# Editing a minibinder against a YopX domain protein

The binder covered a patch of strands and loops on the target, a YopX protein domain-containing protein. Aromatic and aliphatic side chains made up much of this surface, alongside charged residues and exposed backbone groups. All complexes described here were modeled, and every binding outcome is a prediction drawn from those models, not a measurement.

Target sequence: MNLQIGNKKVTPGQWIVCEMEDGPQITQVEKVIKDTINNKVELWGHWQSKGSIKGDWGCNHIEKCRFATAVEIDDEGWREVFRRKGRIPGQFKTGDWVSDDVYALTVMHQTGNIVTVGIINSNQTYEVAAENLEPLFFKEDMAG

Starting binder, 94 residues: MVRKATEEERRRLYERFRRRLPEDFEFTEEDFEILVEIYELLRDIFEFEEDGEITEETLVRTAVLVFEQLKAGGDDDESLEGLRGQVEFYRAQR

A model of the two together, with the target as the first chain:
């Protein structure tokens, strides 16, 4: 029974992606279970989709999985910032402070994946795809 | 009404601002005072709970971003006054 993906053994704590029909799911593996009767290896954890607010405890079979890339792990970290505030990942609100790594910006509004932002201390505005913005402060972090 | 950073906070802030500024940036005392003021304004808007090294890091990161935007805009005194006005406007919307 193969506990490896490629030449690396899968152990608890590793980041794994499973490609599903409705999109990829990612988890940090919590348990690896060998089903010797059905000759299968199950990777258990709280599996997250891009749009999920809370991971679902469950498993995926190792043959459908791969190790997450550094970018995928970073993207999951980005999504977790939203989840900690009870937001859908990539969901911004008017008054949030964000950055595109060039400017400190405020969110004016969002339509789908496109966020209209304003540059702090300026009248300039422009549009940015949500995935290219990092939250600095959410509006609910404001005093009072 | 903006709370002033303590001497201990100022020592921490100096090192943290310096780490986030370009290596070749000539970090003057005047620049430091501007950064501290931006930090104080941001902290006042976003009354973060005591201790969160993560929270202070976000304030520092944001202060540096805003500071660089002010420097790129030219007149530091007029630009900083504009920022103070925006902060007060933002607080009033709450």

At the start, binder L42, F46, T58, L59 and T62 lay over the hydrophobic area around target W97, L136 and F137. Binder Q69 reached target Y103 and A104, while binder Y90 and R94 met target M142. Each mutant was made from the current lead, the best design so far, and compared with it.

## Mutant 1

L42I/S79G scored above the starting design and became the current lead. In binder helix 2, L42 had touched target W97, and I42 reached F137 as well. In helix 4, G79 kept the backbone hydrogen bond to target N121. The branched isoleucine may have fitted the aromatic patch better, but neither edit was tested alone.

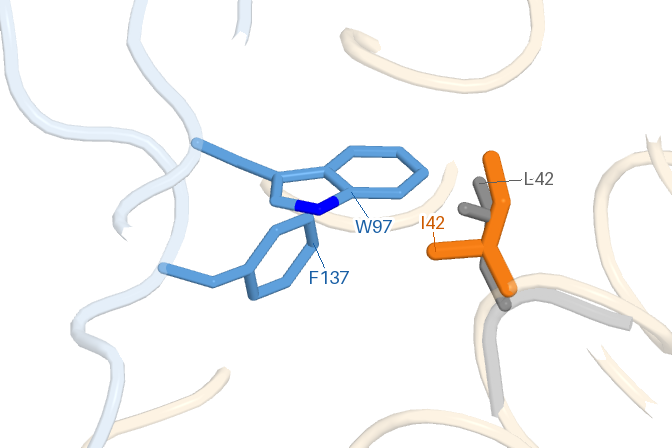
L42I beside target W97 and F137, with the old side chain in gray, the new one in orange and target residues in blue. Each close-up shows one of several predicted models, with close polar atoms joined by dashes; the text follows the consensus of the predictions, so the two can differ.

## Mutant 2

I54K/Q86S scored level with the current lead and was not kept. Binder loop residue 54 lost its packing on target F137 and D141 and brought a positive charge near target R84. The salt bridge from binder E53 to target K85 also disappeared, while position 86 stayed marginal. The contacts did not explain why these losses were tolerated.

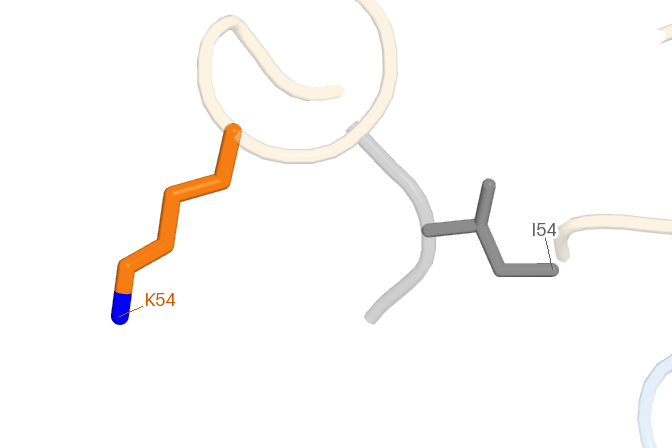
I54K, with the old binder laid onto the new pose and no target residue close enough to draw.

## Mutant 3

The calculation disfavored Q69F/Q86R. In binder helix 3, Q69 had hydrogen-bonded to the backbone of target A104. Phenylalanine rested against target Y103, I119 and S122 but could not make that bond, a possible source of the decline. Binder R86 only grazed the target, and the salt bridge to target K85 was lost.

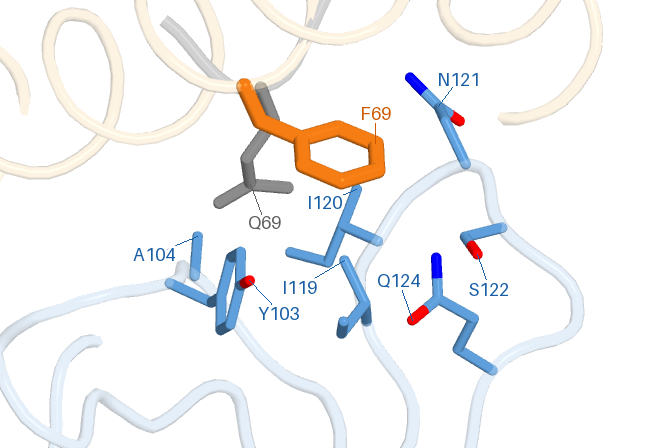
Q69F among target Y103, A104, I119 and S122.

## Mutant 4

R61G/Q69D was expected to reduce affinity sharply. The binder could not be placed reliably, so its new contacts were unknown. Glycine removed a side chain that had paired with target D101 and leaned on L136, and may have loosened helix 3. Aspartate lacked the amide with which binder Q69 had bonded to target A104.

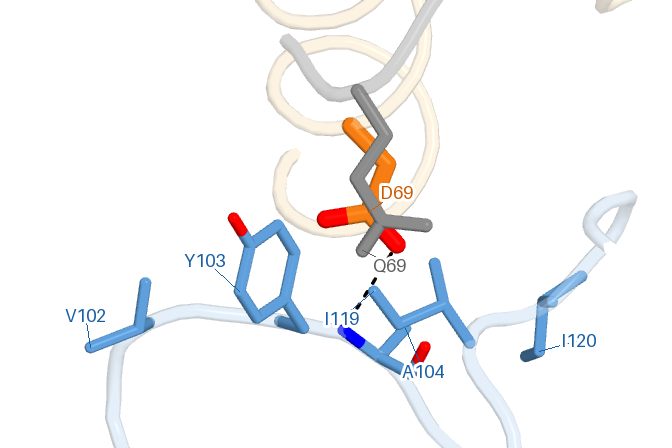
Q69D with target V102, Y103, A104, I119 and I120.

## Mutant 5

I45E/F46Y/R61K scored below the current lead. Binder E45 kept the backbone bond to target A143 but lost the packing on W97. Binder Y46 gained a hydrogen bond to target W97 while leaving D141, and K61 paired with target E134 instead of D101. Binder positions 53 and 54 also lost contacts. Added polarity beside the hydrophobic patch was one plausible cost.

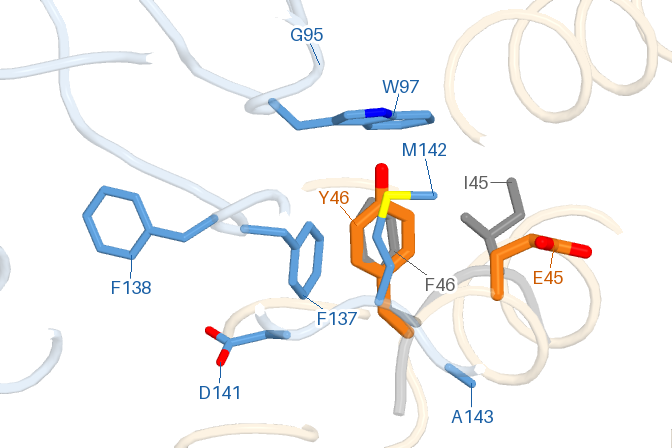
F46Y and I45E near target W97, F137, D141, M142 and A143.

## Mutant 6

T62A/R94P was expected to hurt binding. From helix 3, binder T62 had contacted target W97, L136 and F137, whereas the smaller alanine reached only F137. At the binder's C terminus, proline gave up the contact with target A143. Either loss of packing could have mattered.

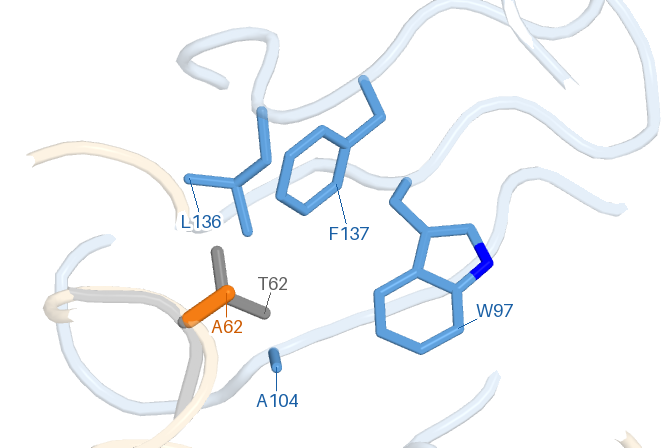
T62A facing target W97, A104, L136 and F137.

## Mutant 7

I54V/T58M was expected to enhance affinity, and both edits were carried forward. Binder V54 preserved the packing on target F137 and D141. In helix 3, M58 stayed on target F137 but left L136, as did T62, and binder R61 lost its salt bridge to target D101. Flexible methionine may have suited the aromatic ring, though the contacts alone did not explain the gain.

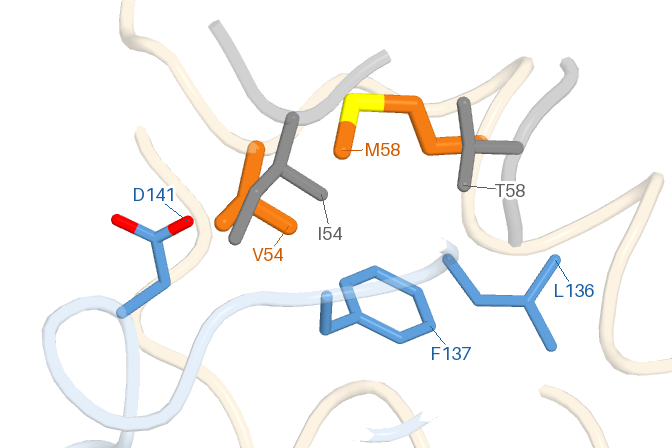
I54V and T58M beside target L136, F137 and D141.

## Mutant 8

D44N/F46L scored far below the current lead, and no dependable binding arrangement emerged. Binder D44 had only brushed target A143, but F46 had nestled among target W97, F137, D141 and M142. Losing that aromatic ring seemed the likelier cause, although the edits were not separated.

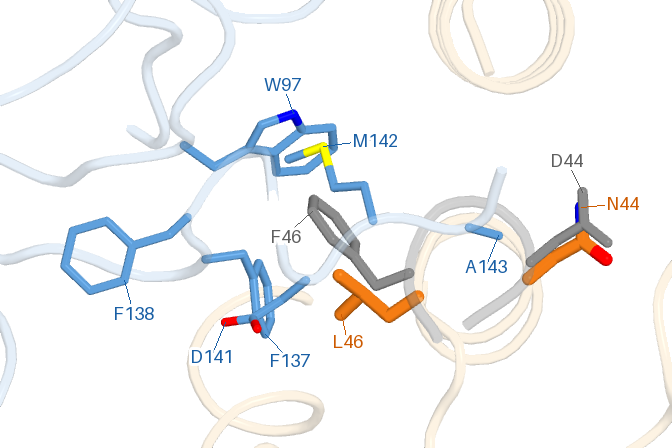
F46L and D44N with target W97, F137, D141, M142 and A143.

## Mutant 9

G79A/Q86H/Y90R was disfavored by the calculation. All three edits lay in binder helix 4, which lost its backbone hydrogen bonds from positions 79 and 83 to target N121. Binder R90 still touched target M142 but lacked the tyrosine's hydrogen bond to W97, and H86 remained peripheral. The helix appeared less well anchored.

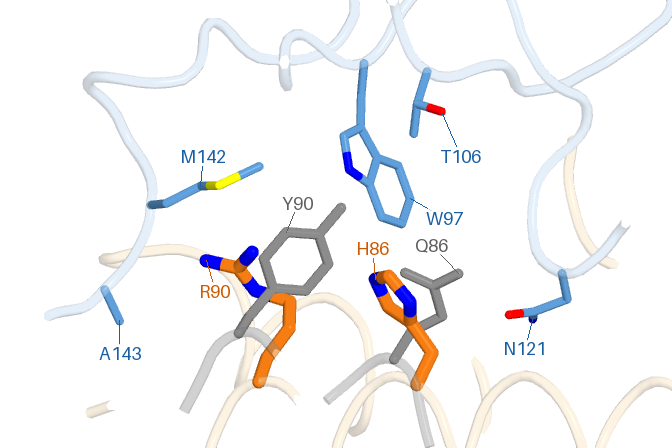
Y90R and Q86H near target W97, T106, N121 and M142.

## Mutant 10

The calculation favored E53D/D77E/Q86L, which became the current lead. Binder Q86 had merely skimmed target N121, whereas L86 settled against W97. Binder D53 kept the salt bridge to target K85 and stayed near the like charge of D141, while E77 made no lasting contact. The new hydrophobic packing offered the simplest explanation, but was not isolated.

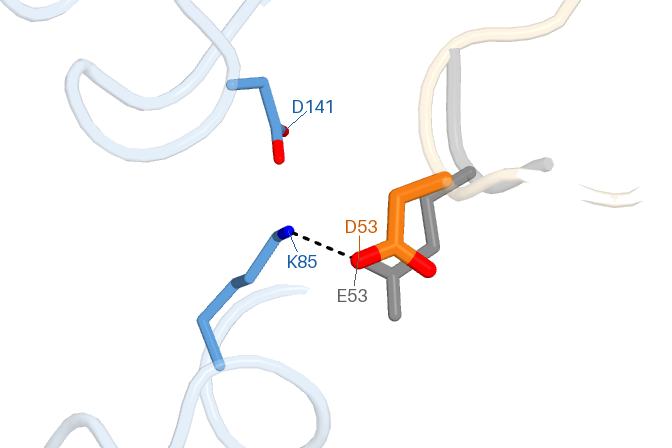
E53D beside target K85 and D141.

## Mutant 11

I45M/L86F/Y90M was expected to hurt binding considerably. Binder M45 retained the isoleucine's contacts, and F86 reached target I120 as well as W97. Binder M90, however, lost both the hydrogen bond and the packing with target W97 and scarcely met M142. Removing the tyrosine may have outweighed any added contact.

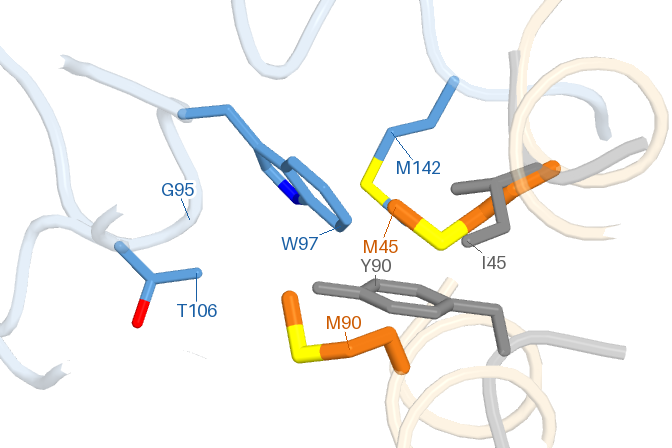
I45M and Y90M around target G95, W97, T106 and M142.

## Mutant 12

I42E/L65F/R94K was strongly disfavored. Binder E42 replaced the packing on target F137 with a charge at the edge of the aromatic patch, probably a poor match. In helix 3, F65 spread beyond target Y103 and A104 to S99, D101 and V102, while binder K94 still met target A143. Binder G79 and Y90 lost their bonds to target N121 and W97, suggesting a disturbed fit.

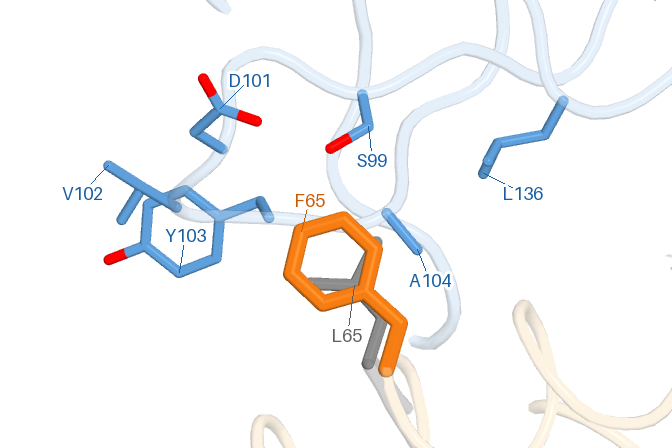
L65F against target S99, D101, V102, Y103 and A104.

## Mutant 13

V54Q/R61Y was expected to reduce affinity. Binder Y61 stayed on target L136 and hydrogen-bonded to D101, but Q54 came away from target F137 and D141. The salt bridge to target K85 and the bond from binder Y90 to target W97 also vanished. Mutant 2 had tolerated similar losses in the loop, so position 54 could not simply be blamed.

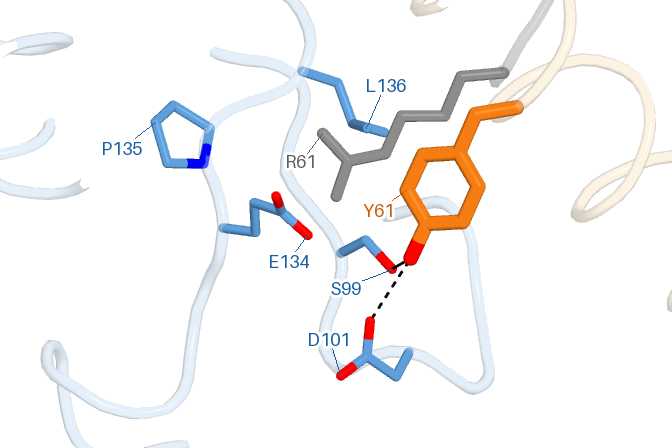
R61Y near target S99, D101, E134 and L136.

## Mutant 14

E15A/V60A left predicted binding essentially unchanged, and the current lead stood. These positions, in binder helices 1 and 3, had no persistent target contact before or after, which probably accounted for their tolerance.

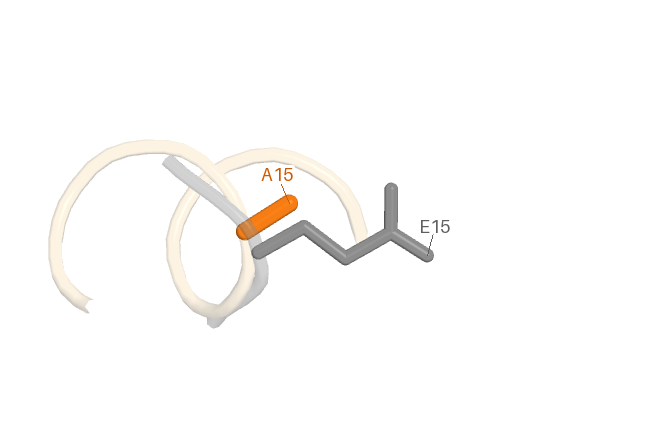
E15A, with no target residue near enough to show.

## Mutant 15

F27L/D51N scored far below the current lead. Neither binder loop residue had engaged the target before. N51 now touched target D141 and bonded to its backbone, but the main-chain bonds from binder I45 and E47 to target A143 and D141 were lost. The new bond may have pulled the loop out of register, or L27, still off the interface, may have altered the binder's own packing.

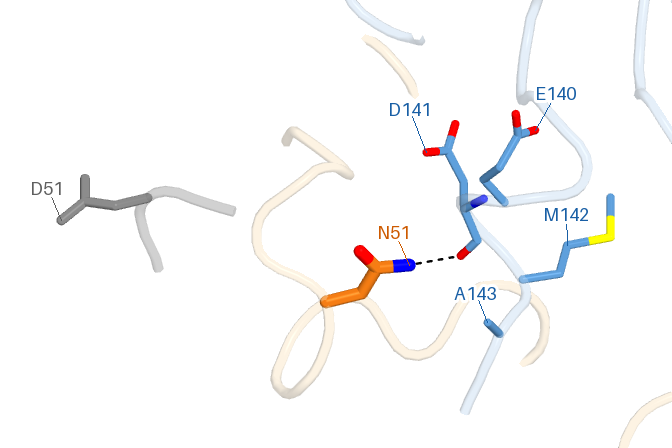
D51N near target E140, D141, M142 and A143, with the old binder laid onto the new pose.

## Mutant 16

For Y90L/R94L, a large reduction in affinity was expected. Binder L90 still touched target W97 but could not hydrogen-bond to it and no longer reached M142. Binder residue 94 moved from target A143 to M142, and L86 lost target W97. Hydrophobic contact alone seemed not to replace the original pair.

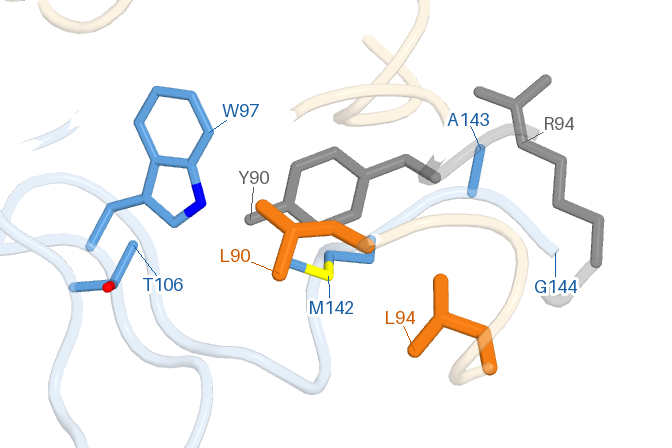
Y90L and R94L beside target W97, M142, A143 and G144.

## Mutant 17

G73E/D76P/E78K was expected neither to help nor to hurt, and was not adopted. These residues in binder helices 3 and 4 stayed clear of the target, which may explain why sizable changes in charge and backbone flexibility mattered little.

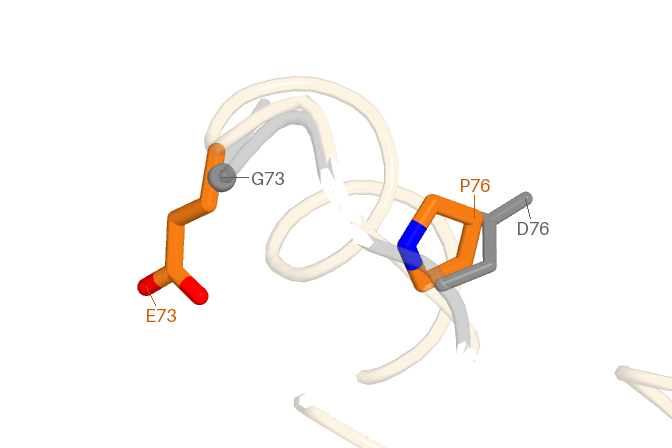
G73E and D76P, with no target residue within drawing range.

## Mutant 18

R16E/E78K scored about the same as the current lead, which was retained. The charge reversals in binder helices 1 and 4 had no stable target partner in either form.

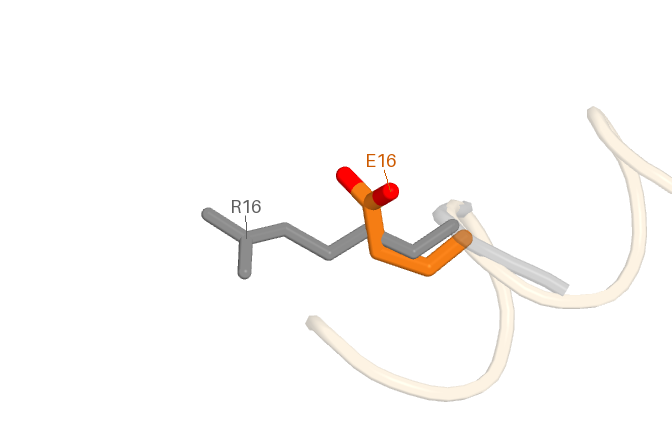
R16E, with no target residue close enough to appear.

## Mutant 19

With E49T/V60A, the calculation showed no clear preference, and the edits were dropped. Neither binder position held a target contact before or after. Elsewhere, binder I42 gained packing on target W97, and M58 on target L136, without evident benefit.

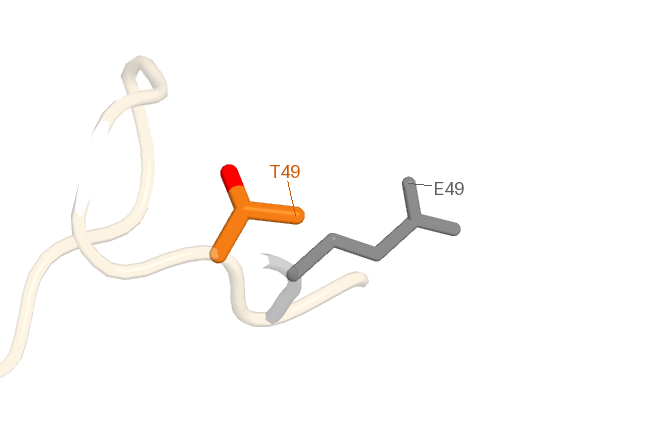
E49T, with no target residue near enough to draw.

## What the target wants from a binder

Mutant 10 was the best design overall and scored far above the start, carrying L42I/E53D/I54V/T58M/D77E/S79G/Q86L. Its interface was predicted with confidence.

Final binder: MVRKATEEERRRLYERFRRRLPEDFEFTEEDFEILVEIYELIRDIFEFEEDGDVTEEMLVRTAVLVFEQLKAGGDDEEGLEGLRGLVEFYRAQR

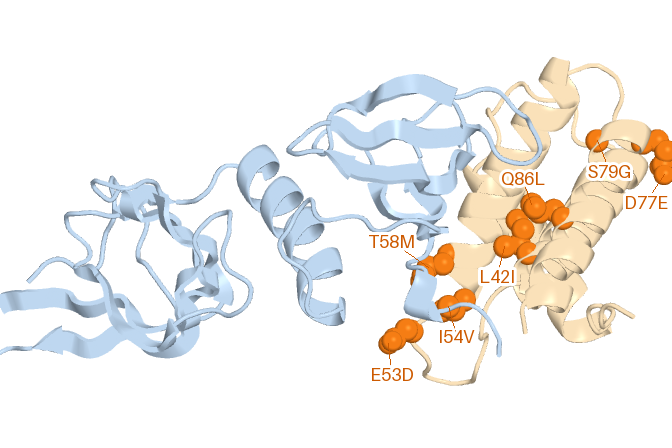
The final complex, with the target in pale blue, the binder in pale orange and side chains that differ from the start as orange spheres.

The predictions favored a largely hydrophobic cover over target W97 and F137: aromatic F46, branched I42, I45, L59 and L86, flexible M58 and compact T62 on the binder. Binder V54 and L65 extended the packing, and the long R61 side chain lay against target L136.

Around that center, the favored designs kept specific hydrogen bonds, from the binder's Y90 hydroxyl to target W97 and from its Q69 amide to the target A104 backbone. The final binder's main chain at 45, 47 and 79 bonded to target A143, D141 and N121, respectively. Acidic binder D53 paired with target K85, though a salt bridge there appeared dispensable.

The predictions disfavored mutants that put acids at binder 42 or 45, shrank T62, enlarged L65, replaced F46, R61, Q69, Y90 or R94, or broke the main-chain pairing at 45 and 47. Because edits came in groups, these preferences remain inferences. Mutants whose edited residues all stayed off the target changed little, and new contacts were generally not favored when established hydrogen bonds were lost alongside them.